Researcher: The target is a helix-turn-helix domain-containing protein from Bacillales, possibly just one domain of it: MTVEVATNELEDIITKAVQKAIQAAHHEFIDSGWLSLKEGAKYAGVSYNTLMKYRTLGLQVCEIDGVKRISRKEIDRFFQEHSF

The starting design is a 65-residue minibinder: SKEEKAEAAREIFKGLFELLDEAEEYYLRLMRNNPKASKRVREIFSNARKLLKAGEDAIVSEILQ

The two are predicted to dock like this:
């Protein structure tokens, strides 16, 4: 393998790795769909206290080590199941 | 907050830039006796940093909008 061929392969690997890292960051910070409870209330169009009341009605909240998160999918599921 | 999320994103990208710096250093040492290859390595990593910076700026802007 020539030095020129090896450096062209390096360029491809590095460029693709950077692109993948950007895509992963976009997913983590933009597309993840996991919200704080305050963000979840805003997404659902209700007050924080109303969102907390929905937990007694079956809205699922993820809690790990005292950090609470809720997914957009779960909020959508909850509203869908209480729709007529 | 948006500001806290943006700062967390910037910290992730800071780490990615550091990894690019370390990778470039490794390949420059590998190619140290070939001036054409060394120049090419510098060009490759310069372009990678430009791409990474553009990605960081786009994500941070979207977070803060």
């Amino acid at each position: 393998m020539t030095v020129e061929v090896a450096t062209n392969e390096l360029e491809d690997i590095i460029t693709k790795a950077v692109q993948k890292a950007i895509q992963a960051a976009h997913h983590e910070f933009i597309d993840s769909g996991w919200l704080s409870l305050k963000e979840g209330a805003k997404y659902a169009g209700v007050s924080y206290n109303t969102l907390m009341k929905y937990r007694t009605l079956g809205l699922q909240v993820c809690e790990i080590d005292g950090v609470k998160r809720i997914s957009r999918k779960e909020i959508d599921r909850f509203f869908q199941e209480h729709s007529f | 907050s948006k500001e806290e999320k943006a700062e967390a994103a910037r910290e992730i990208f800071k780490g990615l830039f550091e990894l690019l710096d370390e990778a470039e250093e490794y390949y420059l040492r590998l190619m140290r006796n070939n001036p054409k290859a060394s120049k090419r390595v510098r060009e490759i990593f310069s372009n990678a940093r430009k791409l990474l910076k553009a990605g960081e700026d786009a994500i941070v802007s979207e977070i803060l909008q």

Where do they meet?

Modeller: Along a helical, largely hydrophobic stretch of the target. From the binder's first helix, K5, A8, A9 and I12 gather around target F29, while F13, L16, L20 and Y27 meet target A25, A21, V18 and L10, respectively. The second helix runs from R40, which forms a salt bridge with target E11, to I63, back beside target F29. All structures and outcomes here are computed predictions, not experimental measurements.

Researcher: What does the binder mutation I to V at position 63 do?

Modeller: The candidate ranks about level with the start, which remains the working design. I63 rests against target F29, whereas the shorter valine only grazes F29 and I30. Binder K5 also loses its contact with F29, at no apparent cost.

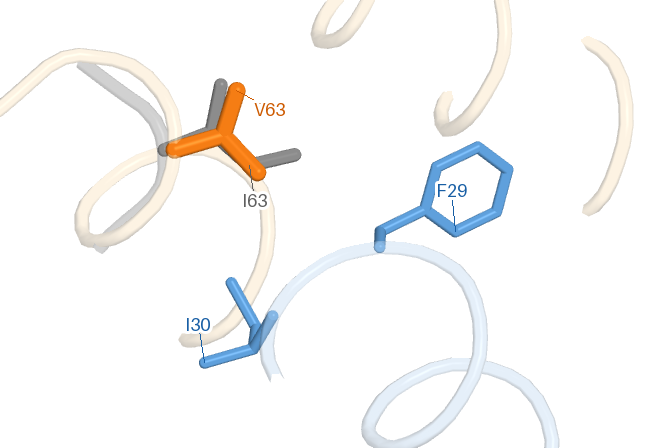
I to V at position 63 beside target F29 and I30, with the old side chain gray, the new one orange and target residues blue. Only one of the repeated predictions is pictured each time, with dashes for its possible hydrogen bonds; some don't hold up in repeat predictions, and the text doesn't count them.

Researcher: And K to V at position 5 with I to F at position 63?

Modeller: That pair ranks far lower. Both original residues lie against target F29, one from each helix, and the candidate cannot be placed reliably. Phenylalanine may crowd this end, or valine may lack lysine's reach, but the effects cannot be separated.

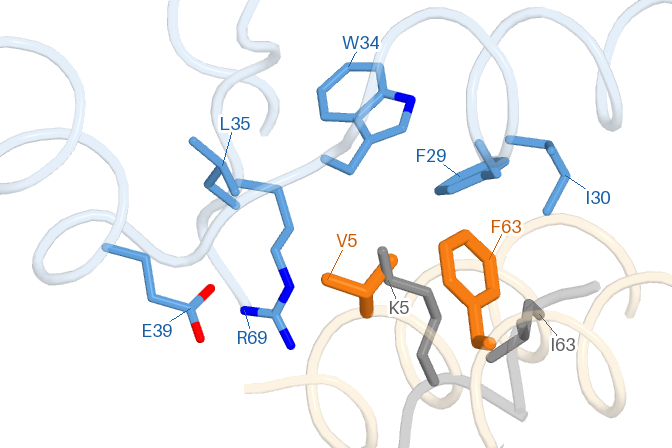
K to V at position 5 and I to F at position 63, with target F29, I30, W34, L35, E39 and R69.

Researcher: What about F to L at position 13?

Modeller: The ranking hardly moves, so the working design stays. The first-helix ring covers target A25, which leucine only brushes. Perhaps a smaller hydrophobic side chain is enough here.

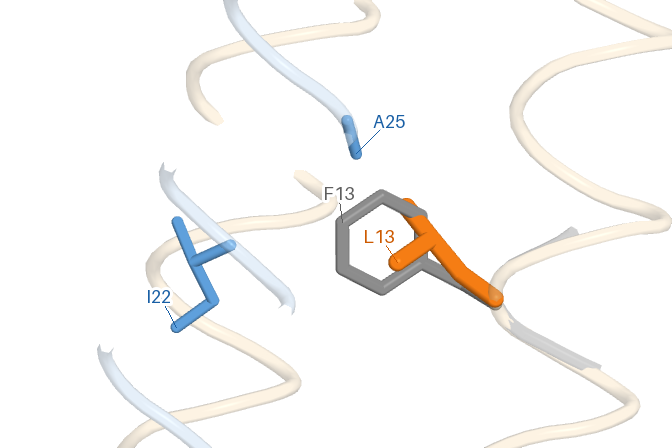
F to L at position 13, with target I22 and A25.

Researcher: How does A to G at position 9 fare with G to V at position 55?

Modeller: It underperforms badly in silico. Binder A9 sits against target F29, and G55, in the second helix, skims target I22. No dependable arrangement emerges for the candidate. Glycine could loosen the first helix, and valine could demand room that is unavailable near I22.

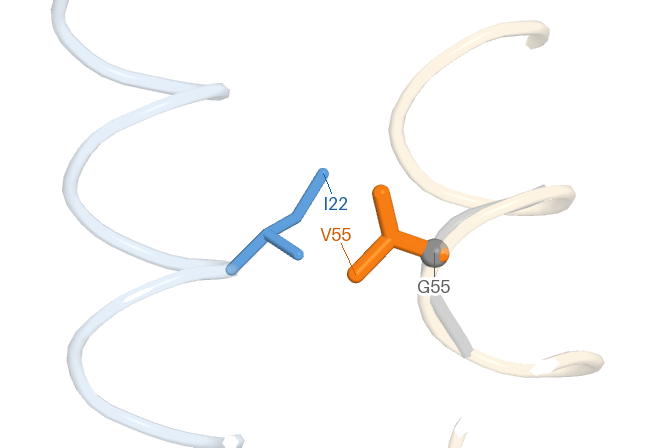
G to V at position 55 near target I22, with the candidate laid onto the earlier design's pose.

Researcher: And I to V at position 12?

Modeller: This ranks higher and becomes the working design. Both side chains contact target F29 from the first helix. Trimming a carbon may let that ring settle better among its neighbours, though the retained contact does not itself explain the gain.

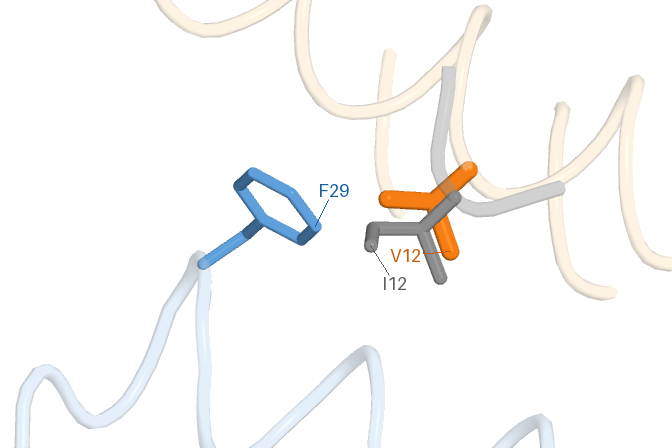
I to V at position 12, with target F29.

Researcher: What follows from K to A at position 5 and L to V at position 52?

Modeller: They are predicted to destabilize the complex greatly. In the working design, K5 lies along target F29 and hydrogen-bonds to its backbone; alanine keeps only a faint touch. Position 52, in the second helix, still reaches target V18 as valine, but binder L20 and L51 no longer do. Either loosened patch could account for the drop.

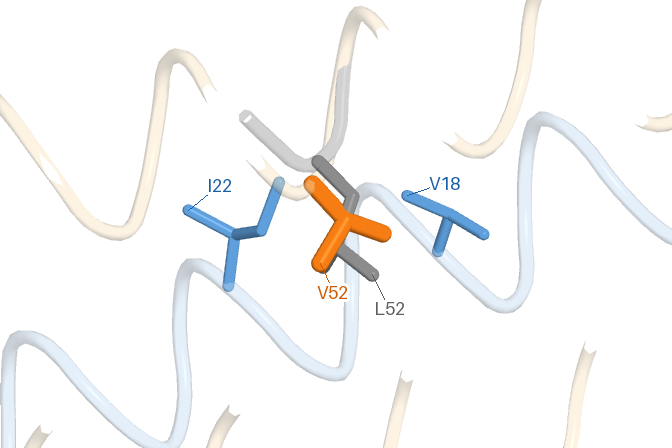
L to V at position 52, with target V18 and I22.

Researcher: How about F to Y at position 13?

Modeller: It ranks lower. Tyrosine keeps the contact with target A25, but the second helix's contacts shift: binder I59 trades target H26 for F29, and binder I63 loses F29. Since leucine is tolerated in the starting design, the added hydroxyl's bulk or polarity may be the difficulty.

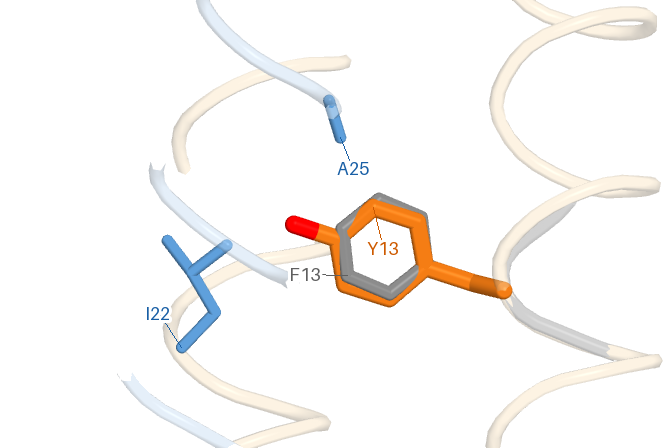
F to Y at position 13 near target I22 and A25, with the old binder laid onto the new pose.

Researcher: What about L to K at position 30 with A to G at position 37?

Modeller: The candidate outperforms the working design in silico, and both mutations carry forward. Position 30, in the first helix, has no lasting target contact either way. In the second helix, A37 lightly touches target V3 and T7, and glycine only V3. These contacts leave the improvement unexplained.

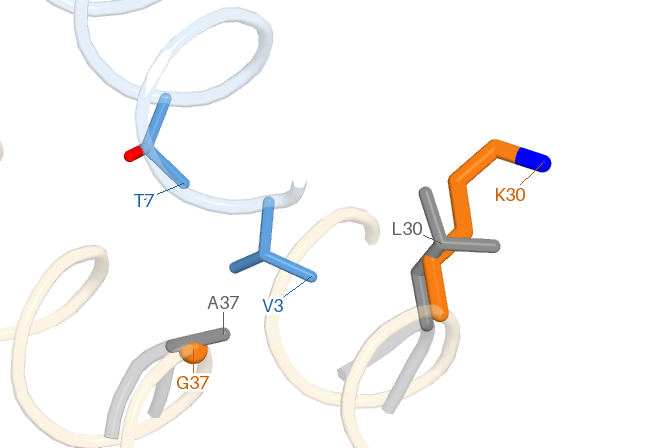
A to G at position 37 and L to K at position 30, with target V3 and T7.

Researcher: And E to K at position 18 with R to K at position 32?

Modeller: That ranks far lower. Neither position 18 in the first helix nor position 32 in the loop steadily engages the target, before or after. The charge reversal might disturb the binder's own electrostatics, but the contacts offer no explanation.

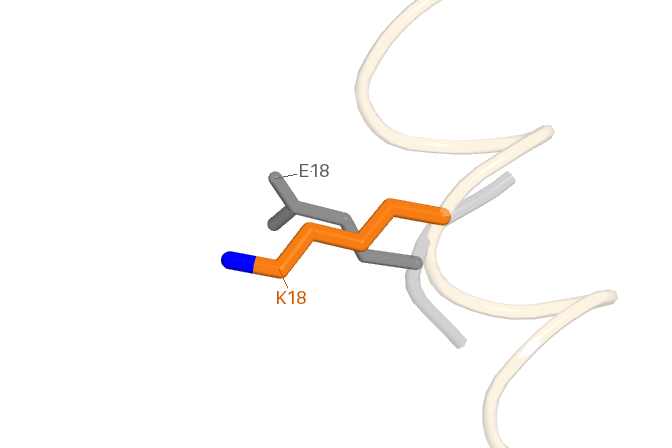
E to K at position 18, with no target residue close enough to be drawn.

Researcher: What does I to Y at position 59 do?

Modeller: It is predicted to destabilize the complex severely. I59, on the second helix, nestles among target A25, H26 and I30; with tyrosine, the binder's placement becomes uncertain. A long, polar-tipped ring probably fits poorly in a space that suits compact isoleucine.

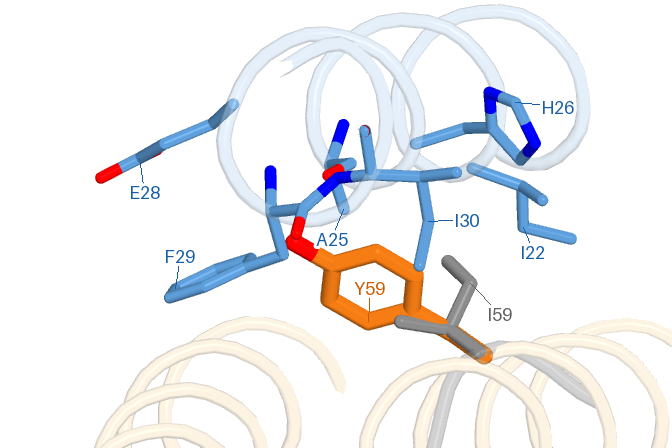
I to Y at position 59 near target I22, A25, H26, E28, F29 and I30, with the candidate laid onto the earlier design's pose.

Researcher: How about R to Y at position 40 with V to W at position 41?

Modeller: The pair underperforms heavily in silico. Besides its salt bridge to target E11, R40 leans on target T7 and hydrogen-bonds to N8, while binder V41 grazes target L10. The candidate has no trustworthy pose. Losing arginine's charge is a plausible cause, but so is tryptophan's bulk.

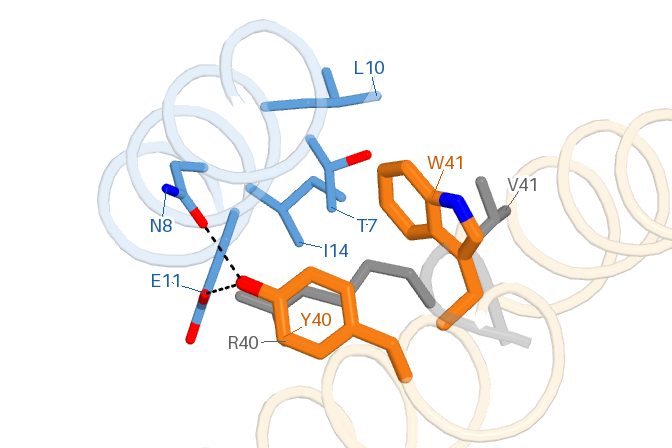
R to Y at position 40 and V to W at position 41, with target T7, N8, L10, E11 and I14.

Researcher: And N to S at position 34 with K to E at position 36?

Modeller: Together they are predicted to stabilize the complex, giving a new working design. Loop position 34 just brushes target V3 as either residue, and position 36, in the second helix, makes no sustained target contact. Glutamate near a helix's amino end can favor folding, but that is an inference, and neither mutation can be credited alone.

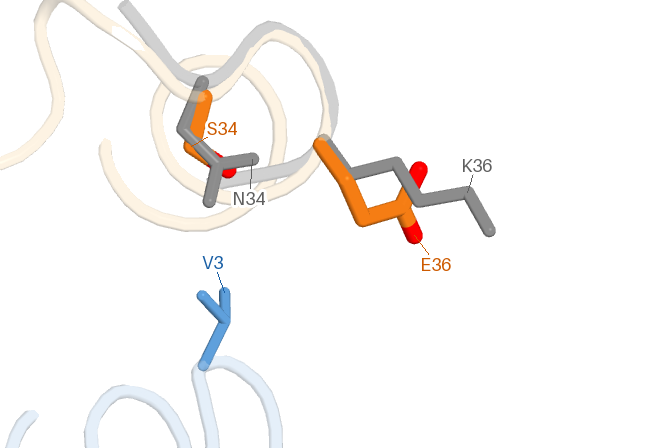
N to S at position 34 and K to E at position 36 near target V3, with the old binder laid onto the new pose.

Researcher: What about L to F at position 16 with Y to A at position 27?

Modeller: The rank is essentially unchanged, and neither is kept. Phenylalanine preserves leucine's contact with target A21, while alanine gives up most of tyrosine's contact with target L10. Both first-helix changes may be harmless, or they may offset each other.

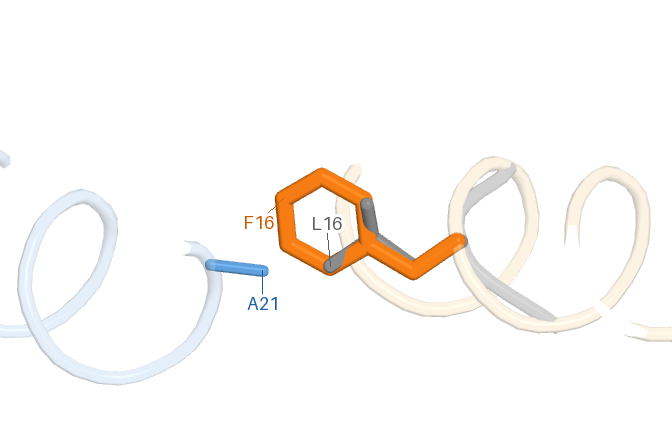
L to F at position 16 near target A21, with the old binder laid onto the new pose.

Researcher: And Y to A at position 27 with R to I at position 49?

Modeller: It performs on a par with the working design in silico and is not adopted. Alanine again scarcely reaches target L10, and binder I44 loses that contact too. Position 49, in the second helix, has no steady target partner either way. Both alanine candidates suggest that the ring at 27 is dispensable.

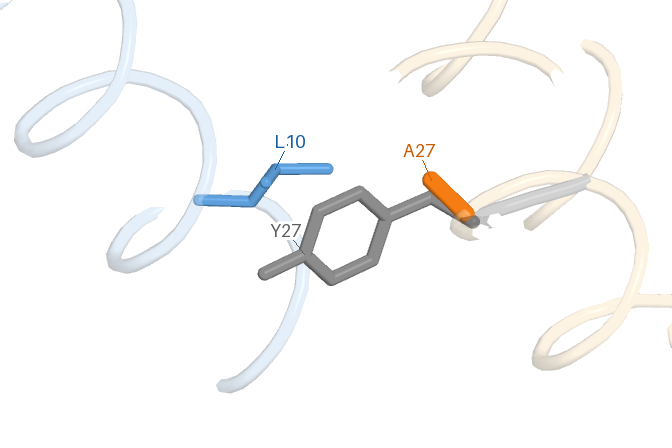
Y to A at position 27 near target L10, with the old binder laid onto the new pose.

Researcher: How does Y to W at position 27 fare with E to T at position 62?

Modeller: It ranks about the same, so the working design stands. Tryptophan takes over tyrosine's contact with target L10, and threonine, on the second helix, meets target I30 as glutamate does. That contact probably relies on side-chain carbons more than on charge.

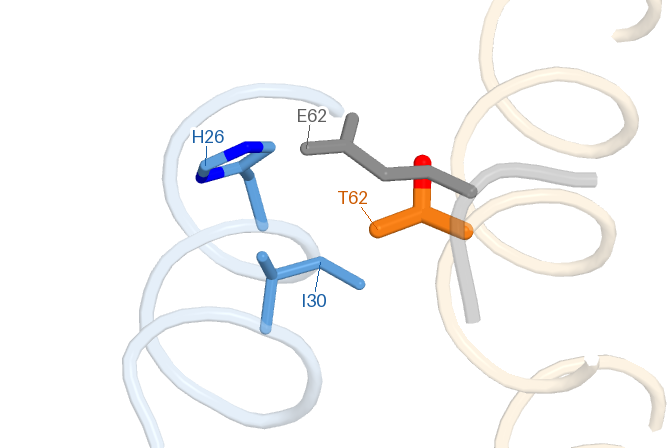
E to T at position 62, with target H26 and I30.

Researcher: What about K to R at position 5 with A to L at position 48?

Modeller: That candidate ranks far lower. K5 holds target F29 through packing and a backbone hydrogen bond, and A48, in the second helix, lightly touches target I14 and V18. With both mutated, no reliable pose is found. Leucine may wedge the partners apart, though arginine could also disturb the fit around F29.

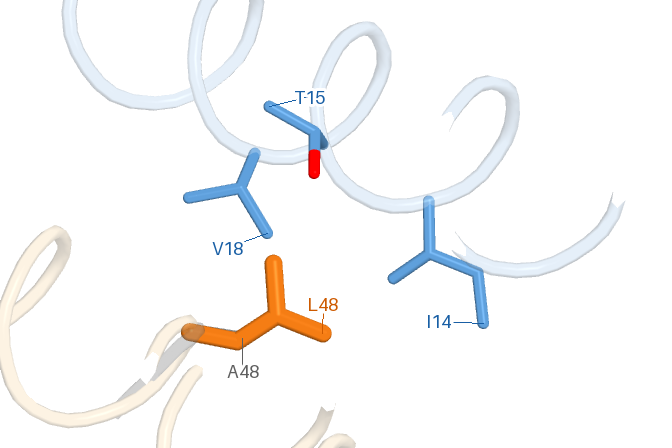
A to L at position 48, with target I14, T15 and V18.

Researcher: Which design is best overall?

Modeller: The one combining I to V at position 12, L to K at position 30, N to S at position 34, K to E at position 36 and A to G at position 37. It ranks far higher than the start, and its interface is predicted with confidence.

Its sequence is: SKEEKAEAAREVFKGLFELLDEAEEYYLRKMRNSPEGSKRVREIFSNARKLLKAGEDAIVSEILQ

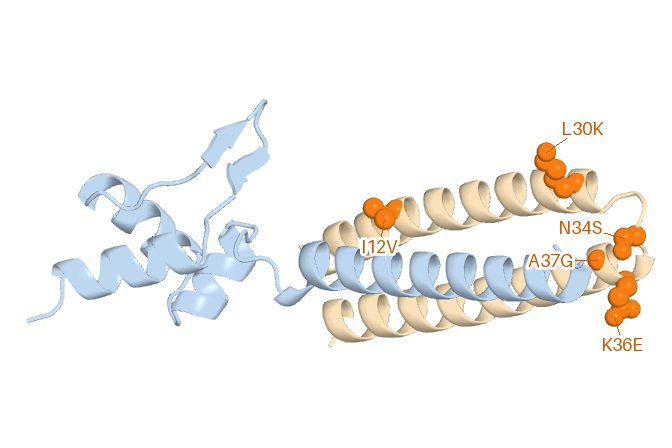
The whole final complex, with the target pale blue, the binder pale orange and side chains that differ from the start as orange spheres.

Researcher: So what does this target want from a binder?

Modeller: The predictions favor a long, closely fitted hydrophobic face with a polar anchor at each end. Binder K5 hydrogen-bonds to the backbone of target F29, whose ring is surrounded by binder A8, A9, V12 and I63, with valine preferred to isoleucine at 12. Compact I59 suits target A25, H26 and I30. Hydrophobic F13, L16, L20, I44, F45, L51 and L52 cover the target from L10 to A25, and positively charged R40 engages target N8 and E11.

Binder positions 16, 27 and 62 appear tolerant, as do leucine at 13 and valine at 63, and changes around the loop can help with little direct contact. The predictions disfavor tyrosine at 13 or 59. On the less certain evidence of paired mutations, they also favor keeping K5, A9, E18, R32, R40 and L52, and avoiding extra bulk at 41, 48, 55 and 63.